# Nanobody designs against a PTS sugar transporter subunit IIA

The target was PTS sugar transporter subunit IIA from Thermophilibacter mediterraneus.

Target sequence: MVKTIVEPHDHAGAQLVVDEPVEKDELLRRMCDQLVREGVADEGFLASTLERERVADTSLNEVFAIPHTMRPDARRTMVSAAILKRPVRWSERCDTVQIVFLLAVRPGDRVEMEHLYDLLVRIVEDHHLQQELIGVASYAQFLEVLSGAV

Starting nanobody, numbered sequentially along the chain: EVQLQASGGGLVQAGGSLRLSCAASGRFLSLYIVAWFRQAPGKEREFVTAILVANGNTSYTDSVKGRFTISRDNAKNTVYLEMNSLKPEDTAVYYCATGKLSLNLNDIEPSEMDYWGQGTQVTVSS

A model of the two together, with the target as the first chain:
């Protein structure tokens, strides 16, 4: 279940970890562009994601953010994940984000949304899990950490 | 299950202020929202404002921006709605509700809410 809904931010290269300095908007551009290239999202996904951040930033706590579009508009429901080794300023309220789950949501996808919601709750409420996720070196290790938490 | 109790309604003259409270019987989950809706006579229940419990982010319908403020007191498991510069068109029964995180706080439908409080009447006279 976890490995069918959460994918690395660079799917083709199986790259989850971002080691270089990056700013929020550039990270979101890279992640959204990848979803467009993979056929998960249409042109305009980035603009909608940035507009959503402007309305109310999507950091859930000090390290975890869940960027998404203004409304469900993806062809399938999935999470594009990045682990940032260098904390990123997400908003006036949070400058320490290291776990980024870009949410792609298919309109009307209630079952997958329930699974996604359950995953998000588990992560946001478990500080130890958050620290383990930040420490991963690969997508394989990321999946091991998430599977062990379930 | 969460039981919600909305209170603080009343009669106020235009330009006045009221503070509504939404008290929960238990602790709100971090990925729940608490929202206020209102229903004027003969109208459908409409979204007014919401707050995400986890980070305190808020959303407001356009007609109340700058006049209404939603806030939370996690220690009391209570959400507040400060209503200032009230207008006769704000007259309605106000309901608080809570439900799982809405990915778009500006586009929250009543059907997305899991639990509803009883309404409290707000009447704004000319």
């Amino acid at each position: 279940m976890v490995k069918t809904i959460v994918e690395p931010h660079d799917h083709a290269g199986a790259q989850l970890v971002v080691d270089e300095p990056v700013e929020k908007d550039e990270l979101l551009r890279r992640m959204c562009d990848q979803l467009v290239r993979e056929g998960v999202a249409d042109e305009g996904f980035l603009a909608s994601t940035l507009e959503r951040e402007r309305v109310a930033d999507t950091s859930l706590n000090e390290v975890f953010a869940i960027p998404h579009t203004m409304r469900p508009d993806a062809r399938r429901t999935m999470v594009s994940a990045a682990i940032l080794k260098r904390p990123v300023r997400w908003s006036e309220r949070c400058d320490t984000v290291q776990i980024v789950f870009l949410l792609a949501v298919r309109p009307g996808d209630r079952v997958e949304m329930e699974h996604l919601y359950d995953l998000l709750v588990r992560i946001v409420e478990d500080h130890h899990l958050q620290q383990e996720l930040i420490g991963v070196a690969s997508y394989a290790q990321f999946l091991e950490v998430l599977s062990g938490a379930v | 299950e969460v039981q919600l109790q909305a209170s603080g309604g009343g009669l106020v003259q235009a330009g006045g202020s009221l503070r509504l409270s939404c008290a929960a019987s238990g602790r709100f989950l971090s990925l729940y929202i608490v929202a206020w809706f209102r229903q004027a006579p003969g109208k459908e229940r409409e979204f007014v404002t919401a707050i995400l419990v986890a980070n305190g982010n808020t959303s407001y319908t356009d007609s109340v921006k700058g006049r209404f403020t939603i806030s939370r007191d996690n220690a009391k498991n209570t959400v507040y709605l400060e209503m200032n510069s009230l207008k006769p068109e704000d007259t309605a029964v106000y309901y608080c509700a809570t439900g799982k995180l809405s990915l778009n706080l500006n586009d929250i439908e009543p059907s997305e809410m899991d639990y509803w409080g009883q309404g409290t009447q707000v009447t704004v006279s000319s």

All structures and outcomes here were computed, and none was tested by experiment.

## 1. N55V and L103F

Computationally, the binder carrying N55V and L103F bound less favorably than the starting sequence, which remained the working design. In CDR2, N55 had hydrogen-bonded to the backbone of target S59 and rested against target L60 and R93. Valine, lacking a polar side chain, kept only L60. In CDR3, F103 gained a backbone hydrogen bond to target R52 but lost leucine's packing on target L103 and M113. Binder L31 also slipped off target V124.

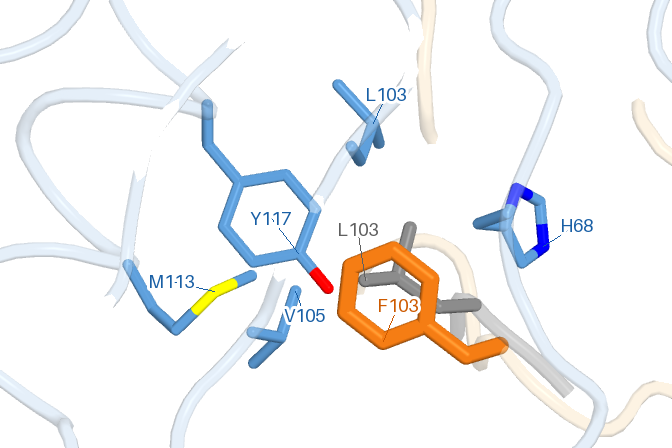
L103F near target H68, V105 and M113, with the old side chain gray, the new one orange and target residues blue. Only one of the repeated predictions is pictured each time, with dashes for its possible hydrogen bonds; the text goes by what most predictions agree on, which may be fewer bonds.

## 2. Y32L and A54Y

Following Y32L and A54Y, the complex showed severely impaired predicted binding. No reliable pose emerged. Y32 in CDR1 had lain against target Y117, while A54 in CDR2 had only grazed target L60. Losing one ring or crowding in another could have been responsible.

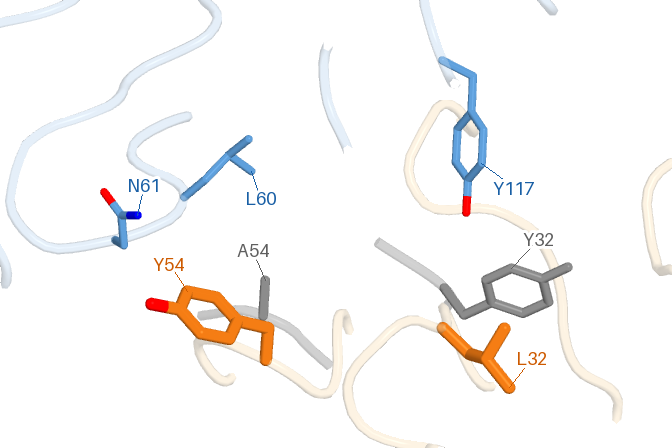
A54Y and Y32L laid onto the earlier pose, near target L60, N61 and Y117.

## 3. L105P and N106L

The binder with L105P and N106L was expected to bind more avidly than the working design. In CDR3, L105 had made no lasting contact and N106 had only brushed target V55 and M70. Now P105 packed against target R52 and V55, and L106 against V55, although binder L103 lost target M113. Proline may have stiffened the loop while leucine supplied a nonpolar partner for valine. Both swaps were kept.

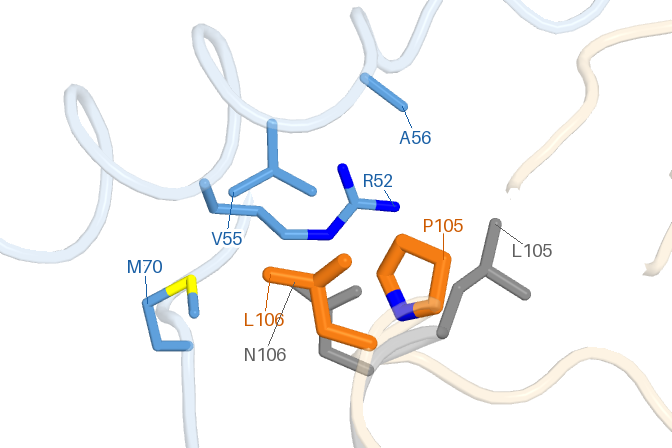
L105P and N106L near target R52, V55, A56 and M70.

## 4. P105L and L106D

Grafting P105L and L106D onto the working design loosened its predicted grip. Leucine at 105 merely skimmed target R52 and A56, giving up proline's packing. D106 still met target V55, but a carboxylate probably suited that nonpolar neighbor poorly. Neither swap was retained.

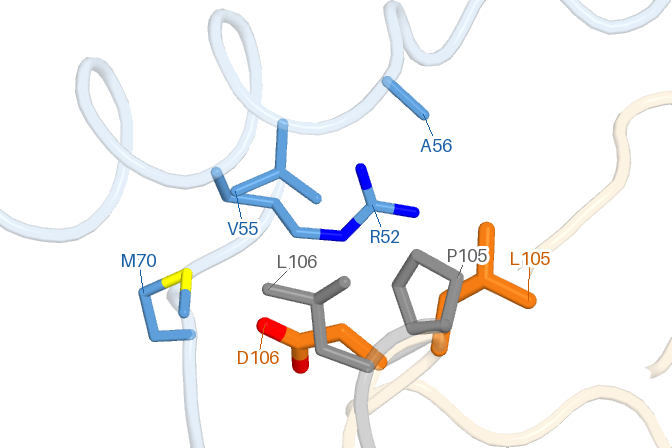
P105L and L106D near target R52, V55, A56 and M70.

## 5. N104M and D107S

Logged N104M and D107S. Predicted affinity fell sharply. Both CDR3 positions had been marginal, with N104 near target R52 and M70, and D107 near target R71. M104 stayed peripheral and S107 made no stable contact. The pose shifted: binder L101 gained a backbone hydrogen bond to target Y117, but L31 left target V124 and Y32 left Y117. The original residues may have supported the loop's shape.

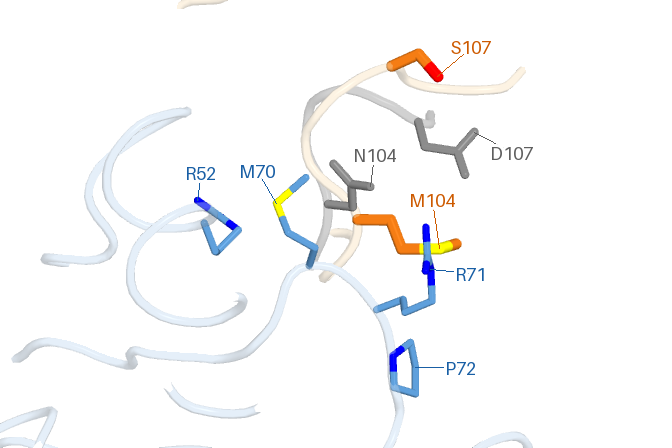
N104M and D107S near target R52, M70, R71 and P72.

## 6. L31Y and Y32F

With L31Y and Y32F, the modelled binder bound far less favorably than the working design. It had no dependable pose. L31 in CDR1 had nestled among target L60, Y117, L120, V121 and V124, a hydrophobic patch where tyrosine was plausibly too bulky. F32 retained the ring that had met target Y117, but the effect of removing its hydroxyl could not be separated.

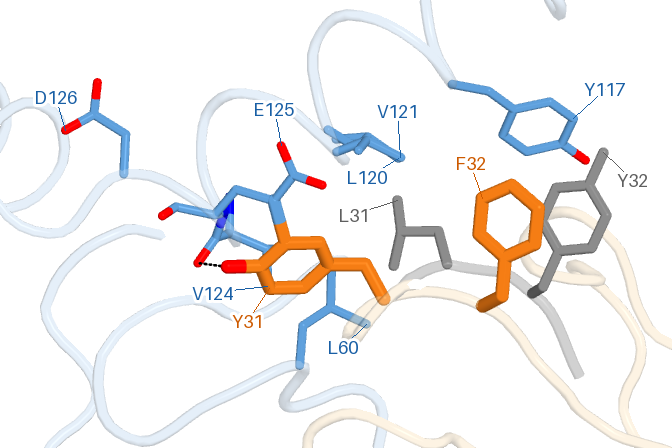
L31Y and Y32F near target L60, Y117, L120, V121 and V124.

## 7. L52T and K100R

After L52T and K100R, the complex showed impaired predicted binding. Threonine lost the faint touch of CDR2's L52 on target L60. In CDR3, arginine reproduced lysine's salt bridge to target E114 and its packing on target Y117. These nearly unchanged contacts did not explain the decline.

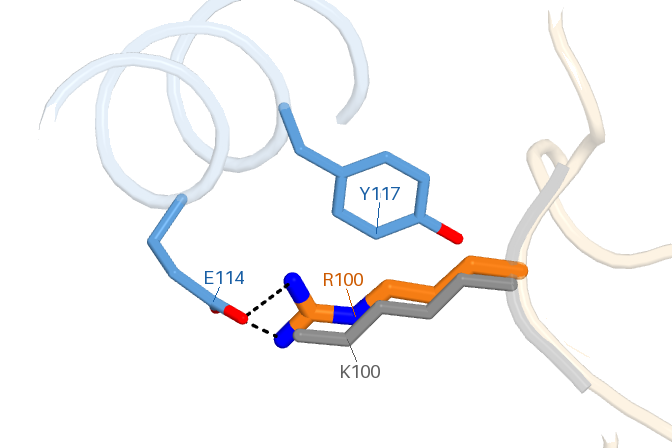
K100R beside target E114 and Y117.

## 8. Y32Q and P105L

The binder with Y32Q and P105L was expected to bind less avidly than the working design. Q32 only grazed target Y117, and L105 only grazed target R52, where tyrosine and proline had packed. New contacts from binder N57 to target A56 and binder L103 to target V105 apparently did not compensate.

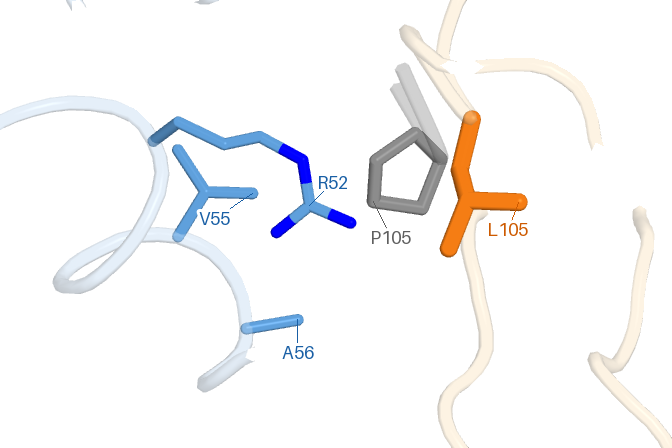
P105L near target R52, V55 and A56.

## 9. S30I and Y32N

Adding S30I and Y32N to the working design tightened its predicted grip. S30 in CDR1 had hydrogen-bonded to target E125. Isoleucine gave up those bonds but packed on both target V124 and E125, extending the nonpolar contact beside binder L31. N32 replaced ring packing with a hydrogen bond to target Y117, which its short amide may have been well placed to make. The pair was carried forward, with credit unresolved.

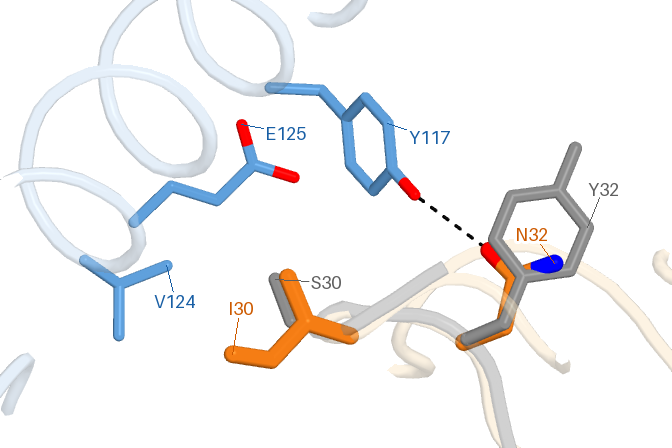
S30I and Y32N near target Y117, V124 and E125.

## 10. L31W and T58L

Logged L31W and T58L. Predicted affinity dropped steeply. No trustworthy pose was found. T58 in CDR2 had made no regular contact, so suspicion fell on tryptophan, which probably overfilled leucine's place among target L60, Y117 and their neighbors.

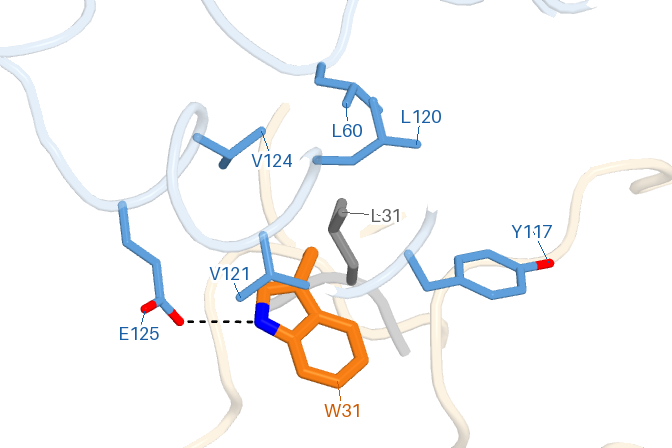
L31W among target L60, Y117, L120, V121 and V124.

## 11. I30S and N104D

Computationally, the binder carrying I30S and N104D compared unfavorably with the working design. Serine restored hydrogen bonding to target E125 but lost target V124, and binder R27 gained a salt bridge to E125. N104 had by now formed a hydrogen bond to the backbone of target M70. Aspartate lost it, perhaps because it lacked the amide donor.

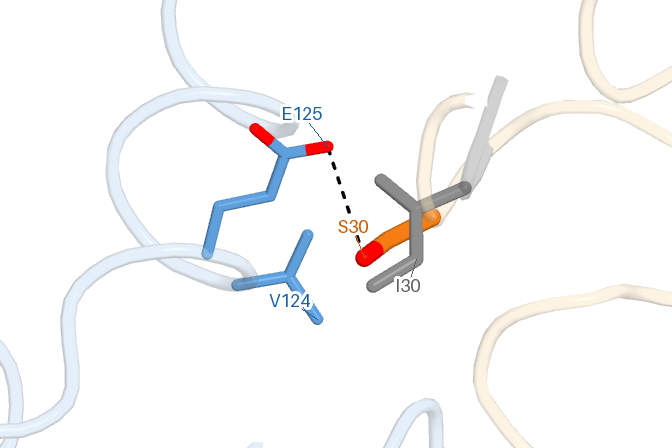
I30S beside target V124 and E125.

## 12. L52I and T58Y

Following L52I and T58Y, predicted binding was greatly impaired. I52 lost leucine's light touch on target L60, position 58 still did not engage, and binder N55 gained a backbone hydrogen bond to target R93. Such small contact changes left the large decline unexplained.

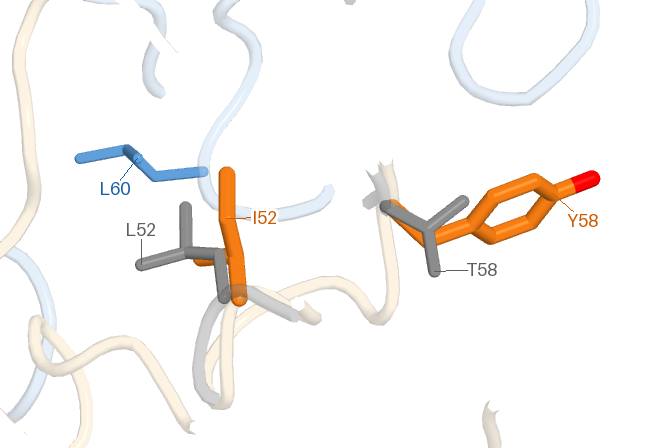
L52I and T58Y with target L60.

## 13. G56D and L101M

The binder with G56D and L101M was expected to bind more avidly than the working design. In CDR3, L101 had only brushed target I66 and Y117, whereas methionine packed against I66, plausibly through its longer, flexible reach. Position 56 in CDR2 made no consistent contact as either residue, though an indirect contribution remained possible. Both swaps joined the working design.

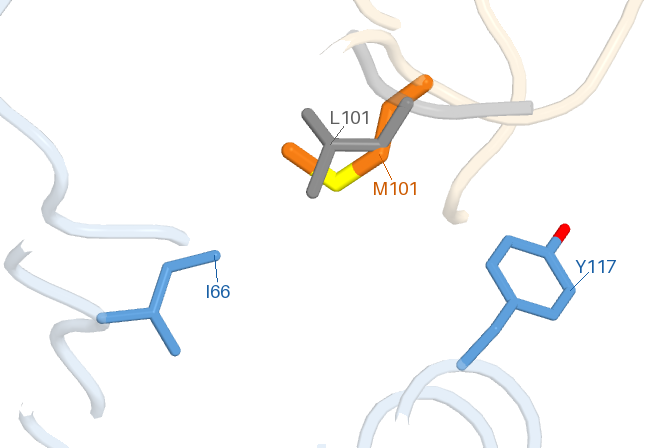
L101M near target I66 and Y117.

## 14. I30Y and L103E

Grafting I30Y and L103E onto the working design greatly loosened its predicted grip. The pose became indeterminate. Binder L103 had packed against target H68, V105 and M113, with backbone hydrogen bonds to target R52 and H68. Burying a charge there was probably costly, though tyrosine may also have disrupted I30's fit against target V124 and E125.

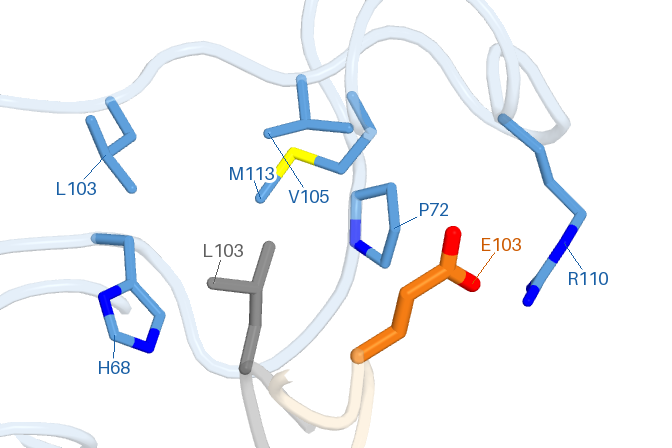
L103E near target H68, L103, V105 and M113.

## 15. L29M and N104L

Logged L29M and N104L. Predicted affinity worsened markedly. In CDR1, M29 lost leucine's slight contact with target Y117. L104 could not make asparagine's side-chain hydrogen bond and only skimmed target M70, R71 and P72. Binder P105 gained target M70 while L106 left target V55, suggesting a resettled loop.

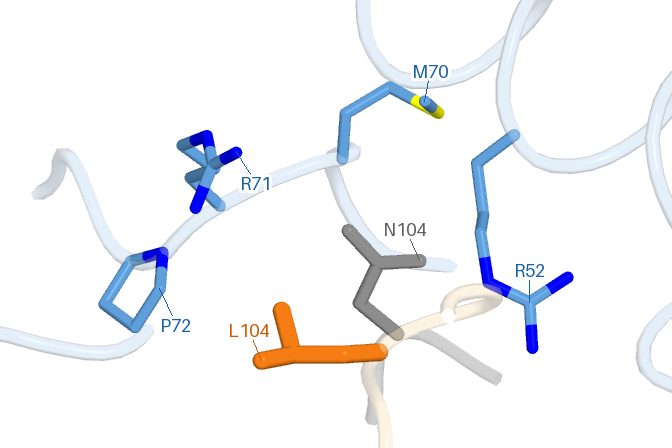
N104L near target R52, M70, R71 and P72.

## 16. L31Y and N57W

In the model, the binder carrying L31Y and N57W bound far less favorably than the working design. Y31 kept only target Y117 and V121 from leucine's patch. In CDR2, N57 had hydrogen-bonded to target R93 and the backbone of target D57. Tryptophan instead bonded to the backbone of target V55 and packed on V55 and A56. The pose moved, costing binder I30, N32 and N55 their respective contacts with target E125, Y117 and S59.

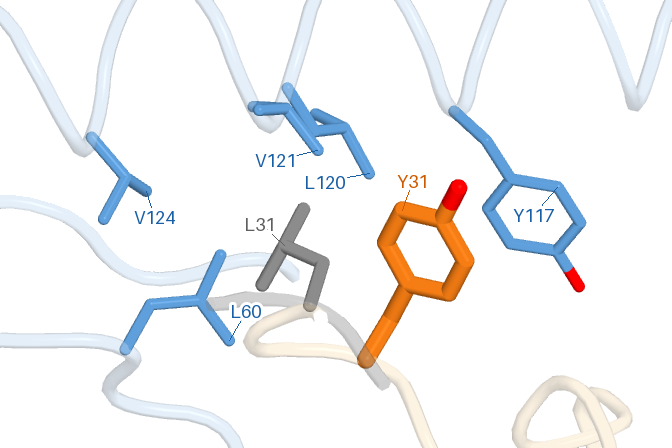
L31Y among target L60, Y117, L120, V121 and V124.

## 17. N55Q and N104L

With N55Q and N104L, the complex showed heavily impaired predicted binding. The longer Q55 traded the hydrogen bond to target S59's backbone for one to target N61's, packed along S59 to N61, and bonded to target R93 through its own backbone. L104 again lost the bond to target M70, making it the likelier cause, though it was never tested alone.

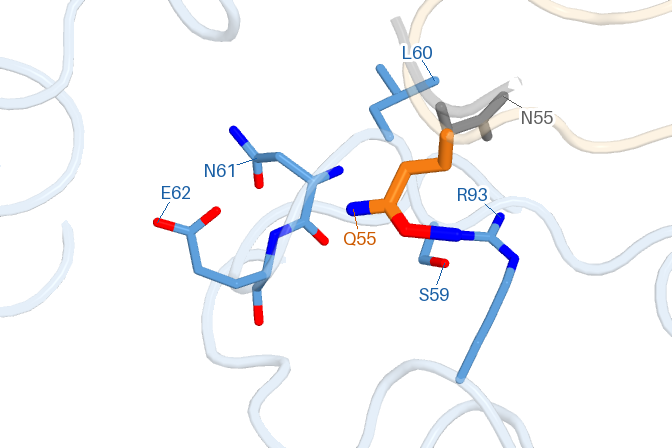
N55Q near target S59, L60, N61 and R93.

## 18. N32K and L106Y

The binder with N32K and L106Y was expected to bind far less avidly than the working design. Lysine lost the hydrogen bond to target Y117, while Y106 still packed on target V55. The pose shifted, perhaps to accommodate the larger side chains. Binder I30 gained target V121, but L31, N57 and P105 lost target V124, R93 and R52, respectively.

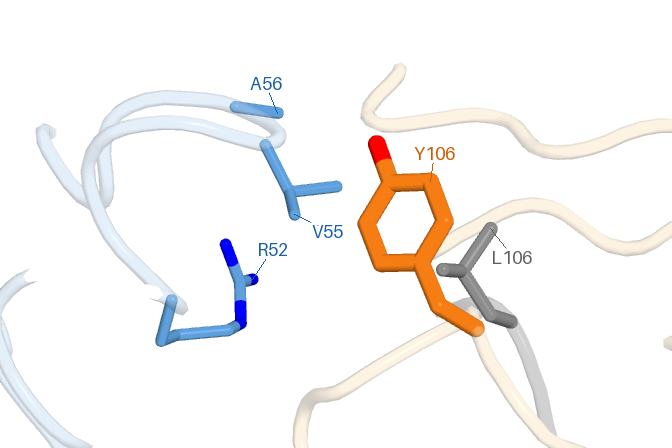
L106Y near target R52, V55 and A56.

## What the predictions favored

Design 13 was the best overall, carrying S30I, Y32N, G56D, L101M, L105P and N106L. It had a confidently modelled interface and far better predicted binding than the start.

Final sequence: EVQLQASGGGLVQAGGSLRLSCAASGRFLILNIVAWFRQAPGKEREFVTAILVANDNTSYTDSVKGRFTISRDNAKNTVYLEMNSLKPEDTAVYYCATGKMSLNPLDIEPSEMDYWGQGTQVTVSS

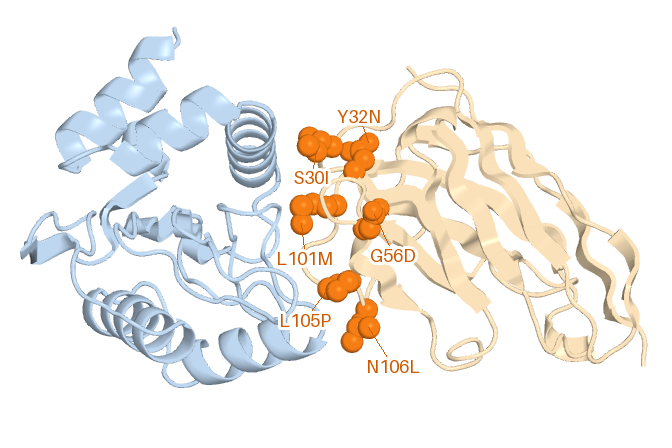
The final complex, with the target pale blue, the binder pale orange and side chains changed from the start as orange spheres.

Because swaps came in pairs, individual preferences remained inferences. In CDR1, the predictions favored aliphatic residues against the target's hydrophobic helix face: I30 on V124, and L31 among L60, Y117, L120, V121 and V124. Beside them, the short amide of N32 bonded to target Y117. In CDR2, they favored asparagines at 55 and 57, addressing the backbone of target S59 and D57, along with target R93.

In CDR3, they favored a positive charge at 100 for target E114, flexible M101 for target I66, and nonpolar L103 for target H68, V105 and M113. The loop continued with N104 bonding to target M70's backbone, P105 against target R52 and L106 against target V55.

The predictions argued against aromatics at binder position 31, a charge at 103, and replacing N55, N57, N104 or P105. They also cautioned against treating 52 and 58 as free positions, since designs altering them fared poorly despite little direct contact.